# Designing a minibinder against a transglycosylase SLT domain protein

The target is a transglycosylase SLT domain-containing protein from Pseudomonadota.

Target sequence: MDCHSRTIGKYATAERRIPVTHDEIKKLVKDNNQSKDFSDEFVICLIWKESGFDPDVANSGSTATGLMQMTKGAVAMVNQCTPAGVHFEHSEMTDAVKNIQCGTLYLDIAKNKLGGVDLSFGTGKGYSKSIVACETCLKSDAAHPMVALHKIHK

Starting binder: SLEELKKKLSPKGRKAFDIYMEEFEKIKKMPVEEAVKKLLKLYKFFKKHKDEYGDETREIFKAMLDGL

Structure prediction before any mutation:
Amino acid sequence: MDCHSRTIGKYATAERRIPVTHDEIKKLVKDNNQSKDFSDEFVICLIWKESGFDPDVANSGSTATGLMQMTKGAVAMVNQCTPAGVHFEHSEMTDAVKNIQCGTLYLDIAKNKLGGVDLSFGTGKGYSKSIVACETCLKSDAAHPMVALHKIHK
Amino acid sequence: SLEELKKKLSPKGRKAFDIYMEEFEKIKKMPVEEAVKKLLKLYKFFKKHKDEYGDETREIFKAMLDGL
């Protein structure tokens, strides 16, 4: 019996989903951004910072999951603070559509109830500075998104 | 870690942290939806009483929320 003709390194990407392209993220965000306070460009830049456009990013040390790195607590906050008829399960956070919808609702909660995005997504003061720089660049030159995305220090 | 956070807090913030921790040991055993409601009530209380408990309730709340 042939043990097999391939190594794990040769098929490392087979164990991982193909990262979503900027064009795909742009469309997903356009169609699914639920925030009233944050632009599509801000959301695109935040997704790059949090997950590098990988909808399957997970962490063994926390419940942070998917494109916007939604935790069980963040999902529950959305369910608690959003009008009747909105409900997410944390298990849905690997679904790009659900993740963006839930995460963008959480952005508005973070801004309006939790003292801002820096304390809700980031490590504190300054977290969103590179996201805003990325947003500004992306709005001025949408044809070259990697210029904007490179402003993010992950 | 929670211990590292506590070391960085003001004396007033540490008072708040100790109360949060006592409640959190019960809260983290609850379904997450109920836990979040309880944590939010603590957040609102300490925010309203910042003169006694300081301004660090946001950092404490985030750490507790992340621990669910």

Every structure and outcome described here is a computed prediction that no measurement has verified.

## Helix 4 and the target's Leu114 to Ser120 stretch

Do E25K and R58Y together weaken or strengthen the binder's association with the target?

Result: They are predicted to do neither. Binder position 25, on helix 2, makes no lasting target contact as glutamate or lysine. On helix 4, the binder's Arg58 lies against target Gly115 and Leu119. Tyrosine keeps these contacts, reaches target Leu114 and Ser120, and hydrogen-bonds to the serine. The broader contact brings no evident gain, so the starting binder remains the best design so far.

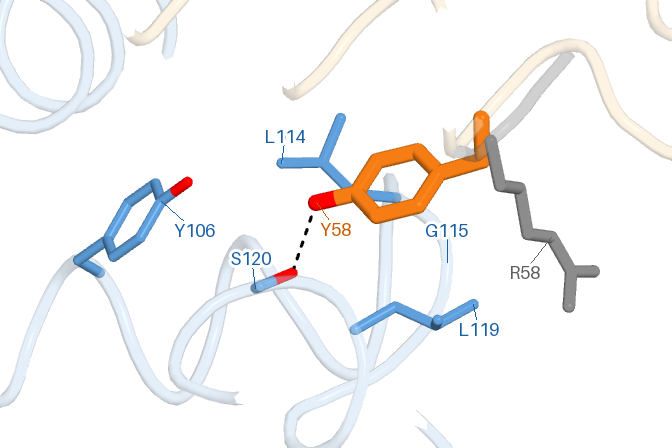
R58Y beside target Leu114, Gly115, Leu119 and Ser120, with the old side chain gray, the new one orange and the target's residues blue. Each close-up shows one of several predicted models, with close polar atoms joined by dashes; the text follows the consensus of the predictions, so the two can differ.

Does pairing R58Y with K62N undermine what the starting binder already does well?

Result: No, it builds on it, with a large predicted gain. Binder Tyr58 now rests on target Leu114 and Gly115. One turn along, the binder's Lys62 only leans on target Leu119 and Ser120, whereas Asn62 also hydrogen-bonds to Ser120 and the backbone of Leu114. A short amide can both donate and accept hydrogen bonds, which probably suits this exposed main chain. Since R58Y does little in the previous mutant, Asn62 is the likelier source of the gain, though it may need the tyrosine. Both edits are carried forward.

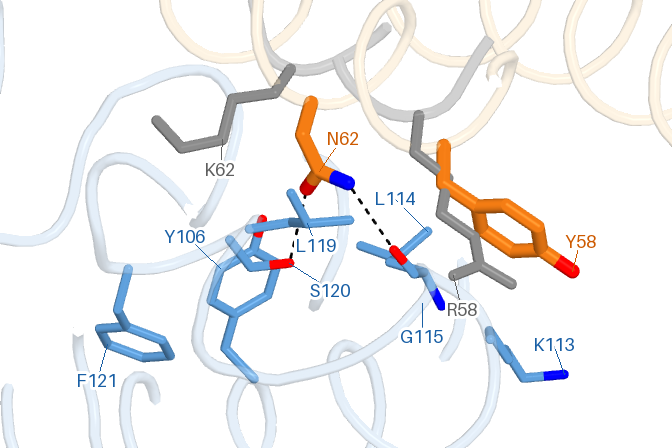
K62N and R58Y near target Leu114, Gly115, Leu119 and Ser120.

## Facing the target's Gly73 to Gln80 helix

Suppose K37R and L65W are introduced into the best design so far. What happens to binding?

Result: It would probably weaken greatly, and the model cannot place this mutant reliably. Before the edits, binder Lys37 on helix 3 touches target Gln80, and binder Leu65 on helix 4 sits against target Gly73 and Met77. Glycine lets a neighboring helix approach closely, so tryptophan may be too bulky here. Arginine preserves the charge at 37, but its effect cannot be separated out.

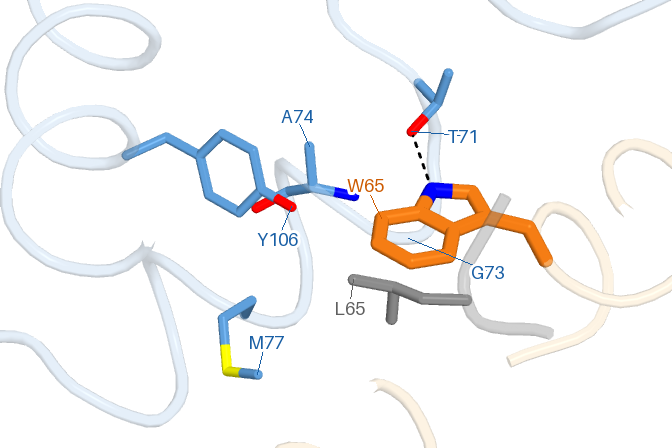
L65W with target Thr71, Gly73, Ala74, Met77 and Tyr106.

What is the effect of L40R and E59Q on affinity?

Result: Predicted affinity falls steeply. Binder Leu40, on helix 3, contacts target Met77 and Gln80. Arginine stays against the methionine and hydrogen-bonds to the glutamine. At binder position 59, glutamine settles on target Leu119, which glutamate only grazes. Elsewhere, the backbone of binder Glu33 bonds to target Gln80, its side chain is no longer near the like-charged target Glu89, and binder Val32 loses target Ala76. These mostly promising contacts do not explain the loss, though a charge beside the nonpolar Met77 may be costly.

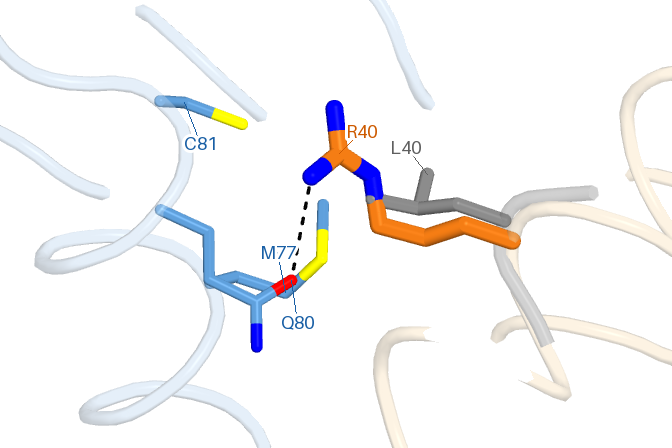
L40R beside target Met77, Gln80 and Cys81.

Do K47Y and L65M affect how the binder holds the target?

Result: They seem to: predicted binding is far weaker, with no dependable arrangement of the complex. The binder's Lys47, on helix 3, only brushes target Lys113, while its Leu65 fits against target Gly73 and Met77. Methionine is hydrophobic too, but longer and more flexible. Perhaps this spot needs leucine's compact, branched shape, although Tyr47 could also be responsible.

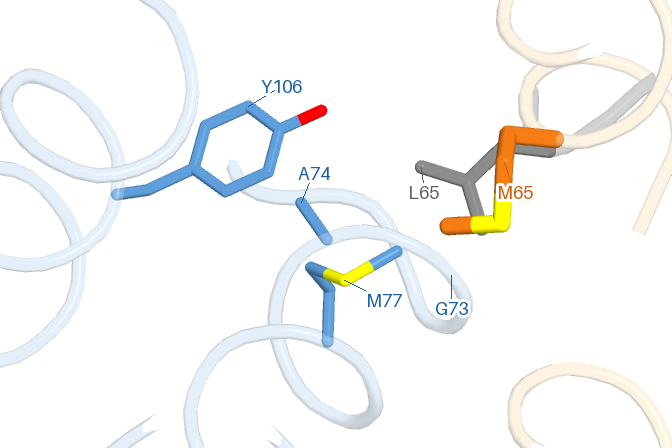
L65M with target Gly73, Ala74, Met77 and Tyr106.

## Backbone contacts at target Lys113 and Leu114

Does the Y43M, N62K mutant weaken or strengthen the association?

Result: It weakens it, by prediction. Binder Tyr43, on helix 3, touches target Leu114 and hydrogen-bonds to the backbone of Lys113. Methionine keeps the touch but has no hydroxyl to make the bond. Restoring binder Lys62 likewise keeps contact with target Leu119 and Ser120 while giving up the bonds to Leu114 and Ser120. Packing shifts a little elsewhere, but the missing hydrogen bonds are the most plausible cause, and either edit could account for the loss.

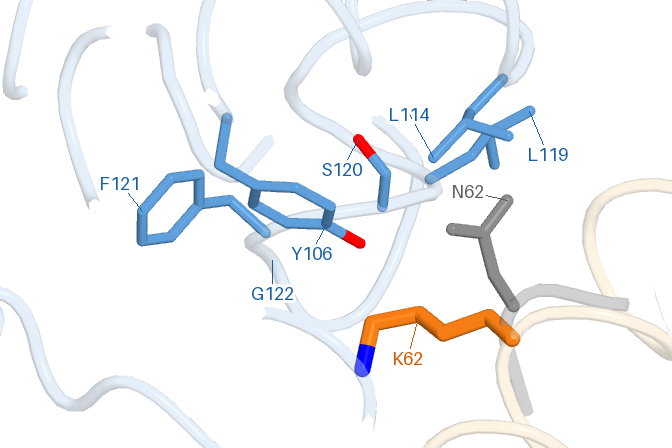
N62K among target Leu114, Leu119, Ser120, Phe121 and Gly122.

Do L40R and N62V undermine what the best design so far does well?

Result: Yes, badly, according to the model, which finds no convincing placement for the mutant. Valine at binder position 62 is close to asparagine in size, but its side chain cannot hydrogen-bond to target Leu114 or Ser120. Binder Arg40 again replaces the leucine that meets target Met77 and Gln80. Both main helices of the interface are altered, and both edits may contribute.

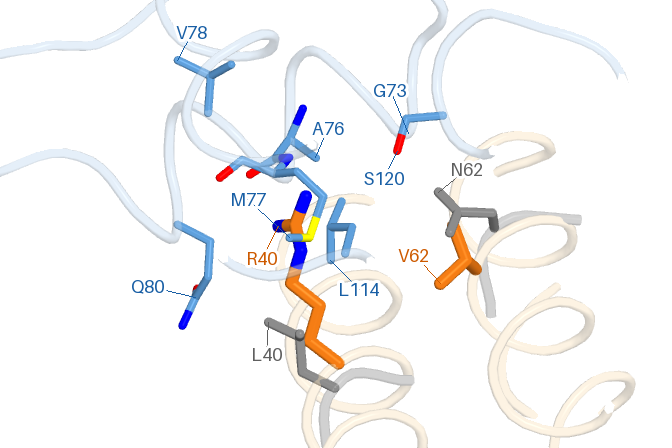
L40R and N62V, with the mutant overlaid on the earlier design's pose, near target Met77, Gln80, Leu114 and Ser120.

## Around target Met77 and Leu114

Suppose the binder carries R14K and V36A. What becomes of its binding?

Result: It would probably weaken. Binder position 14, on helix 2, has no persistent target contact before or after. Binder Val36, on helix 3, covers target Ala76 and Met77, while alanine reaches only Ala76. Binder Leu40 also loses target Gln80. A new hydrogen bond from binder Glu33 to target Asn79 and closer contact between binder Tyr43 and target Lys113 do not compensate. Reduced hydrophobic cover over Met77 is the likely explanation.

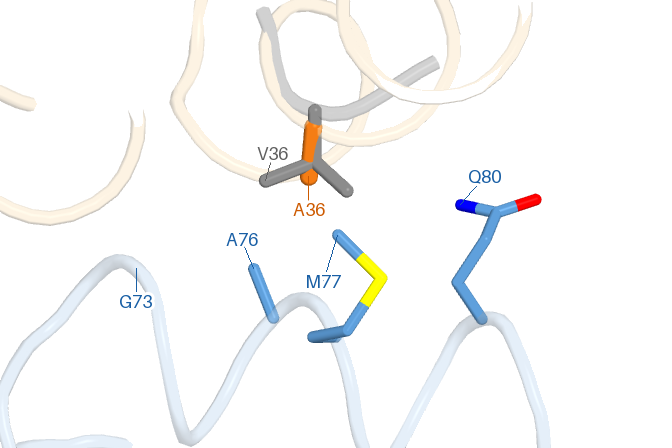
V36A facing target Gly73, Ala76, Met77 and Gln80.

How do L40R and F61L change affinity?

Result: Predicted affinity drops sharply, and the binder's position becomes uncertain. In the best design so far, binder Phe61 on helix 4 spans target Met77 and Leu114, and binder Leu40 meets Met77 from helix 3. Shrinking one and charging the other plausibly spoils their shared hydrophobic patch. Every mutant with Arg40 fares much worse, although it always has a companion edit.

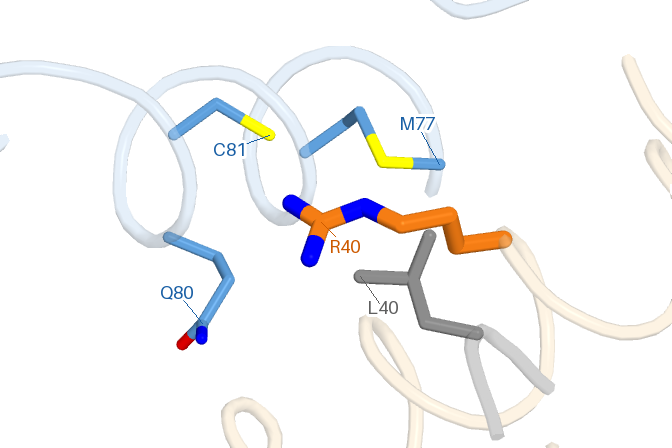
L40R shown with target Met77, Gln80 and Cys81.

Does combining K37E with F61L affect binding?

Result: It seems to: modelled binding weakens. Binder Glu37 touches target Gln80 just as lysine does, despite the reversed charge. Binder Leu61, however, holds on to neither target Met77 nor Leu114. Helix 3 rearranges its contacts: binder Leu40 trades target Gln80 for Cys81, binder Lys47 bonds to the backbone of target Asn112, and binder Tyr43 gains target Met77 but loses its bond to Lys113. Leucine appears too small to stand in for the ring.

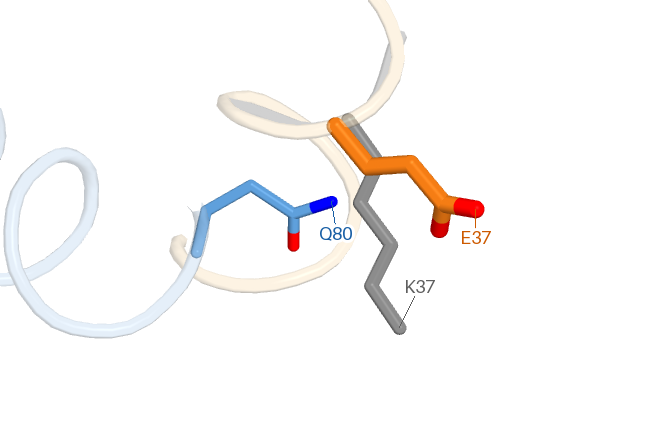
K37E beside target Gln80.

Do K47I and N62R weaken or strengthen the association?

Result: They are predicted to weaken it greatly. Isoleucine at binder position 47 gives up lysine's faint contact with target Lys113. Binder Arg62 reaches along the target to hydrogen-bond with the backbone of Leu119, Phe121 and Gly122, and it lies against Ser120 and Phe121. In exchange it abandons asparagine's bonds to target Leu114 and Ser120, and binder Leu40 slips off target Gln80. This suggests that where a hydrogen bond forms matters more than simply adding bonds, though Ile47 may share the cost.

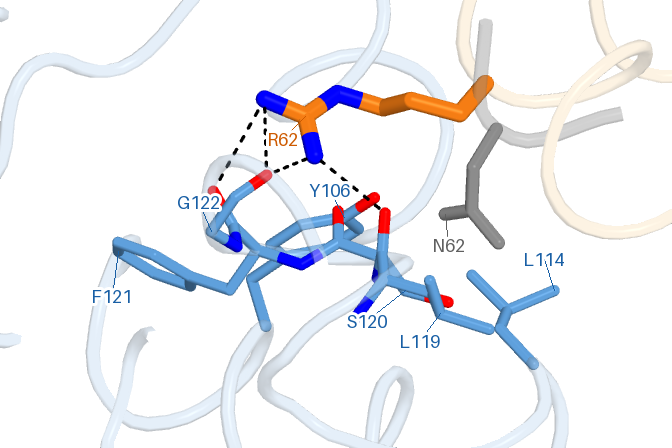
N62R with target Leu114, Leu119, Ser120, Phe121 and Gly122.

Do K37N and F61M undermine the best design so far?

Result: Yes, predicted binding is weaker. Binder Asn37, shorter than lysine, scarcely reaches target Gln80. Binder Met61 only skims target Met77 and Leu114, where phenylalanine sits firmly. Together with the leucine mutants, this suggests that position 61 needs a broad, rigid ring as well as hydrophobicity.

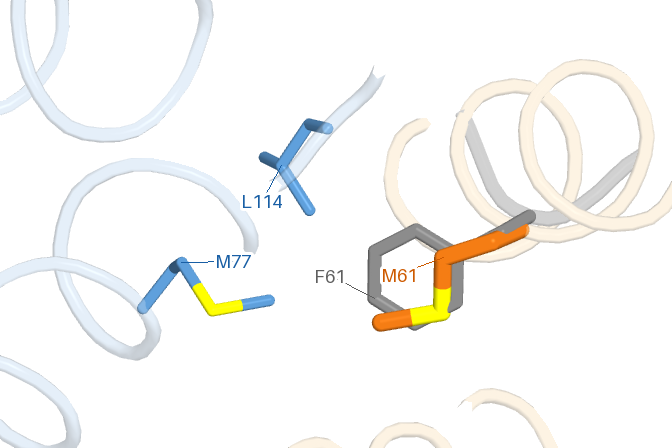
F61M beside target Met77 and Leu114.

Suppose V36W and Y43D are introduced. What happens to binding?

Result: It would probably be far weaker, and no trustworthy complex emerges. Tryptophan at binder position 36 may crowd target Ala76 and Met77, where valine fits. Aspartate at binder position 43 removes the ring that touches target Leu114. It also cannot donate a hydrogen bond to the backbone of target Lys113 as tyrosine can. Either change could be enough.

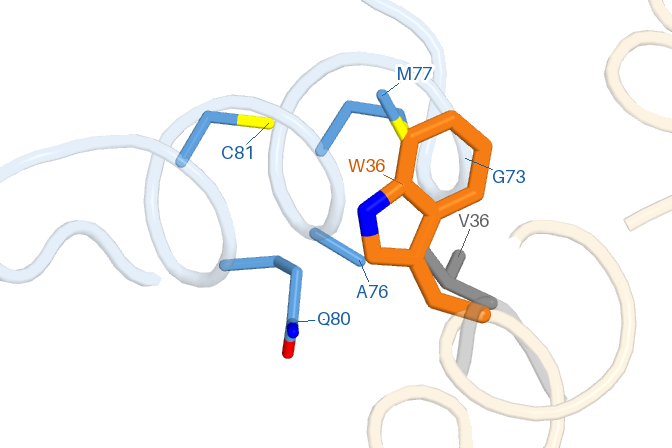
V36W, with the mutant overlaid on the earlier design's pose, near target Gly73, Ala76, Met77 and Gln80.

## Helix 3 and the binder's C-terminal region

What do L40Y and D66N do to affinity?

Result: Predicted affinity increases. Binder Tyr40 keeps leucine's contact with target Met77, though not with Gln80. Unlike arginine, it offers the methionine an uncharged aromatic face. On helix 4, binder Asp66 only grazes target Thr71 and Ser120, while Asn66 hydrogen-bonds to the backbone of Leu119 and Ser120, probably because its amide can act as a donor.

The backbone of binder Leu68 also gains a bond to target Thr63, while binder Lys37 leaves target Gln80 and binder Phe61 leaves Met77. Neither edit can be credited alone, and both join the best design so far.

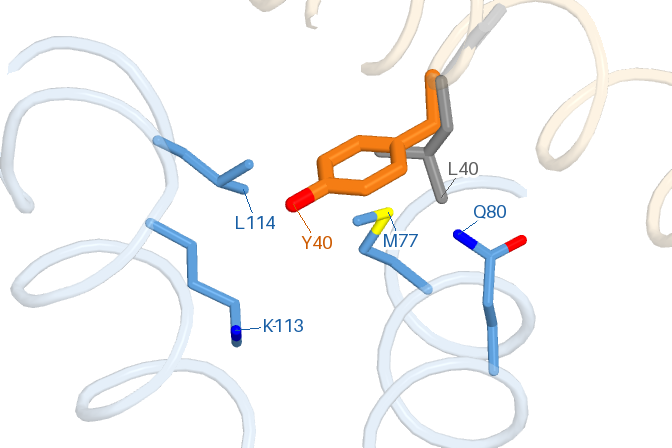
L40Y with target Met77, Gln80, Lys113 and Leu114.

Do Y58N and L65R affect how this updated binder engages the target?

Result: They seem to: predicted binding weakens severely, leaving no reliable placement. Asparagine removes the ring that binder Tyr58 lays on target Leu114 and Gly115. Arginine puts a long, charged chain where binder Leu65 meets target Gly73 and Met77. All the mutants that replace Leu65 lose a well-defined complex, which points to a strict fit there, although each has a second edit.

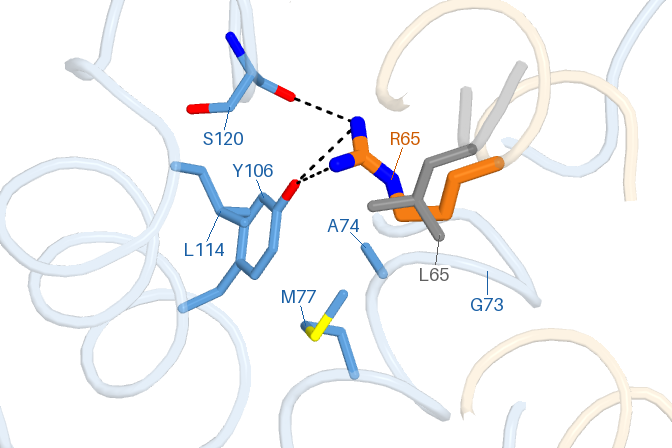
L65R among target Gly73, Ala74, Met77, Tyr106 and Leu114.

Do V36L and L68Y weaken or strengthen the association?

Result: They weaken it greatly in the model, which cannot settle on how the mutant sits. Binder Val36 now nestles against target Gly73, Ala76 and Met77, where even leucine's extra carbon may be too much. Binder Leu68, in the terminal loop, bonds to target Thr63 through its backbone, so its contacts give no obvious reason for tyrosine to hurt. The alanine and tryptophan mutants also fit the idea of a valine-sized space at 36.

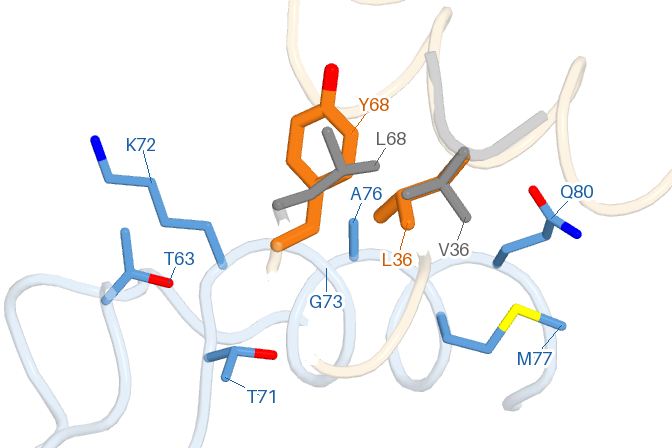
L68Y and V36L, with the mutant overlaid on the earlier design's pose, near target Thr63, Gly73, Ala76 and Met77.

## What the target asks of a binder

The best design overall carries L40Y, R58Y, K62N and D66N. It is predicted to bind far better than the starting binder, and its interface is modelled with confidence.

Final binder: SLEELKKKLSPKGRKAFDIYMEEFEKIKKMPVEEAVKKLYKLYKFFKKHKDEYGDETYEIFNAMLNGL

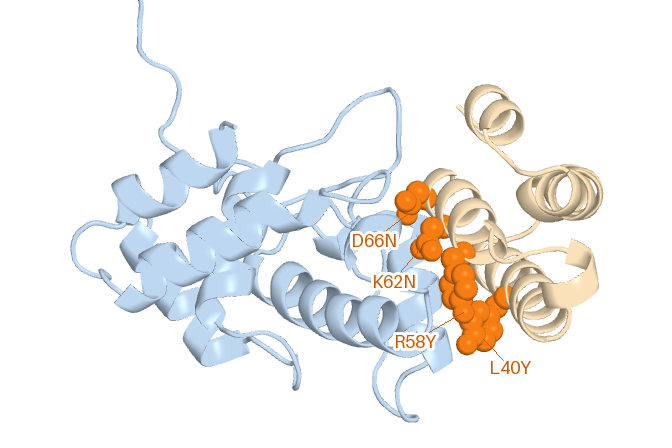
The final complex, with the target pale blue, the binder pale orange and the side chains that differ from the start as orange spheres.

Against the target's Gly73, Ala76 and Met77, the predictions favor closely fitted, uncharged side chains: valine at binder position 36, leucine at 65 and tyrosine at 40. Around target Leu114 they favor aromatic rings, namely binder Tyr43, Tyr58 and Phe61, with Tyr43 also bonding to the backbone of target Lys113. For the target's exposed backbone at Leu114, Leu119 and Ser120, they favor short, neutral amides, with asparagine at binder positions 62 and 66.

They disfavor resizing binder Val36, replacing Leu65, putting arginine at 40, removing the rings at 43, 58 or 61, and exchanging Asn62 for a long basic or a nonpolar side chain. Because the edits come in pairs, these preferences are inferences, firmest where several mutants agree.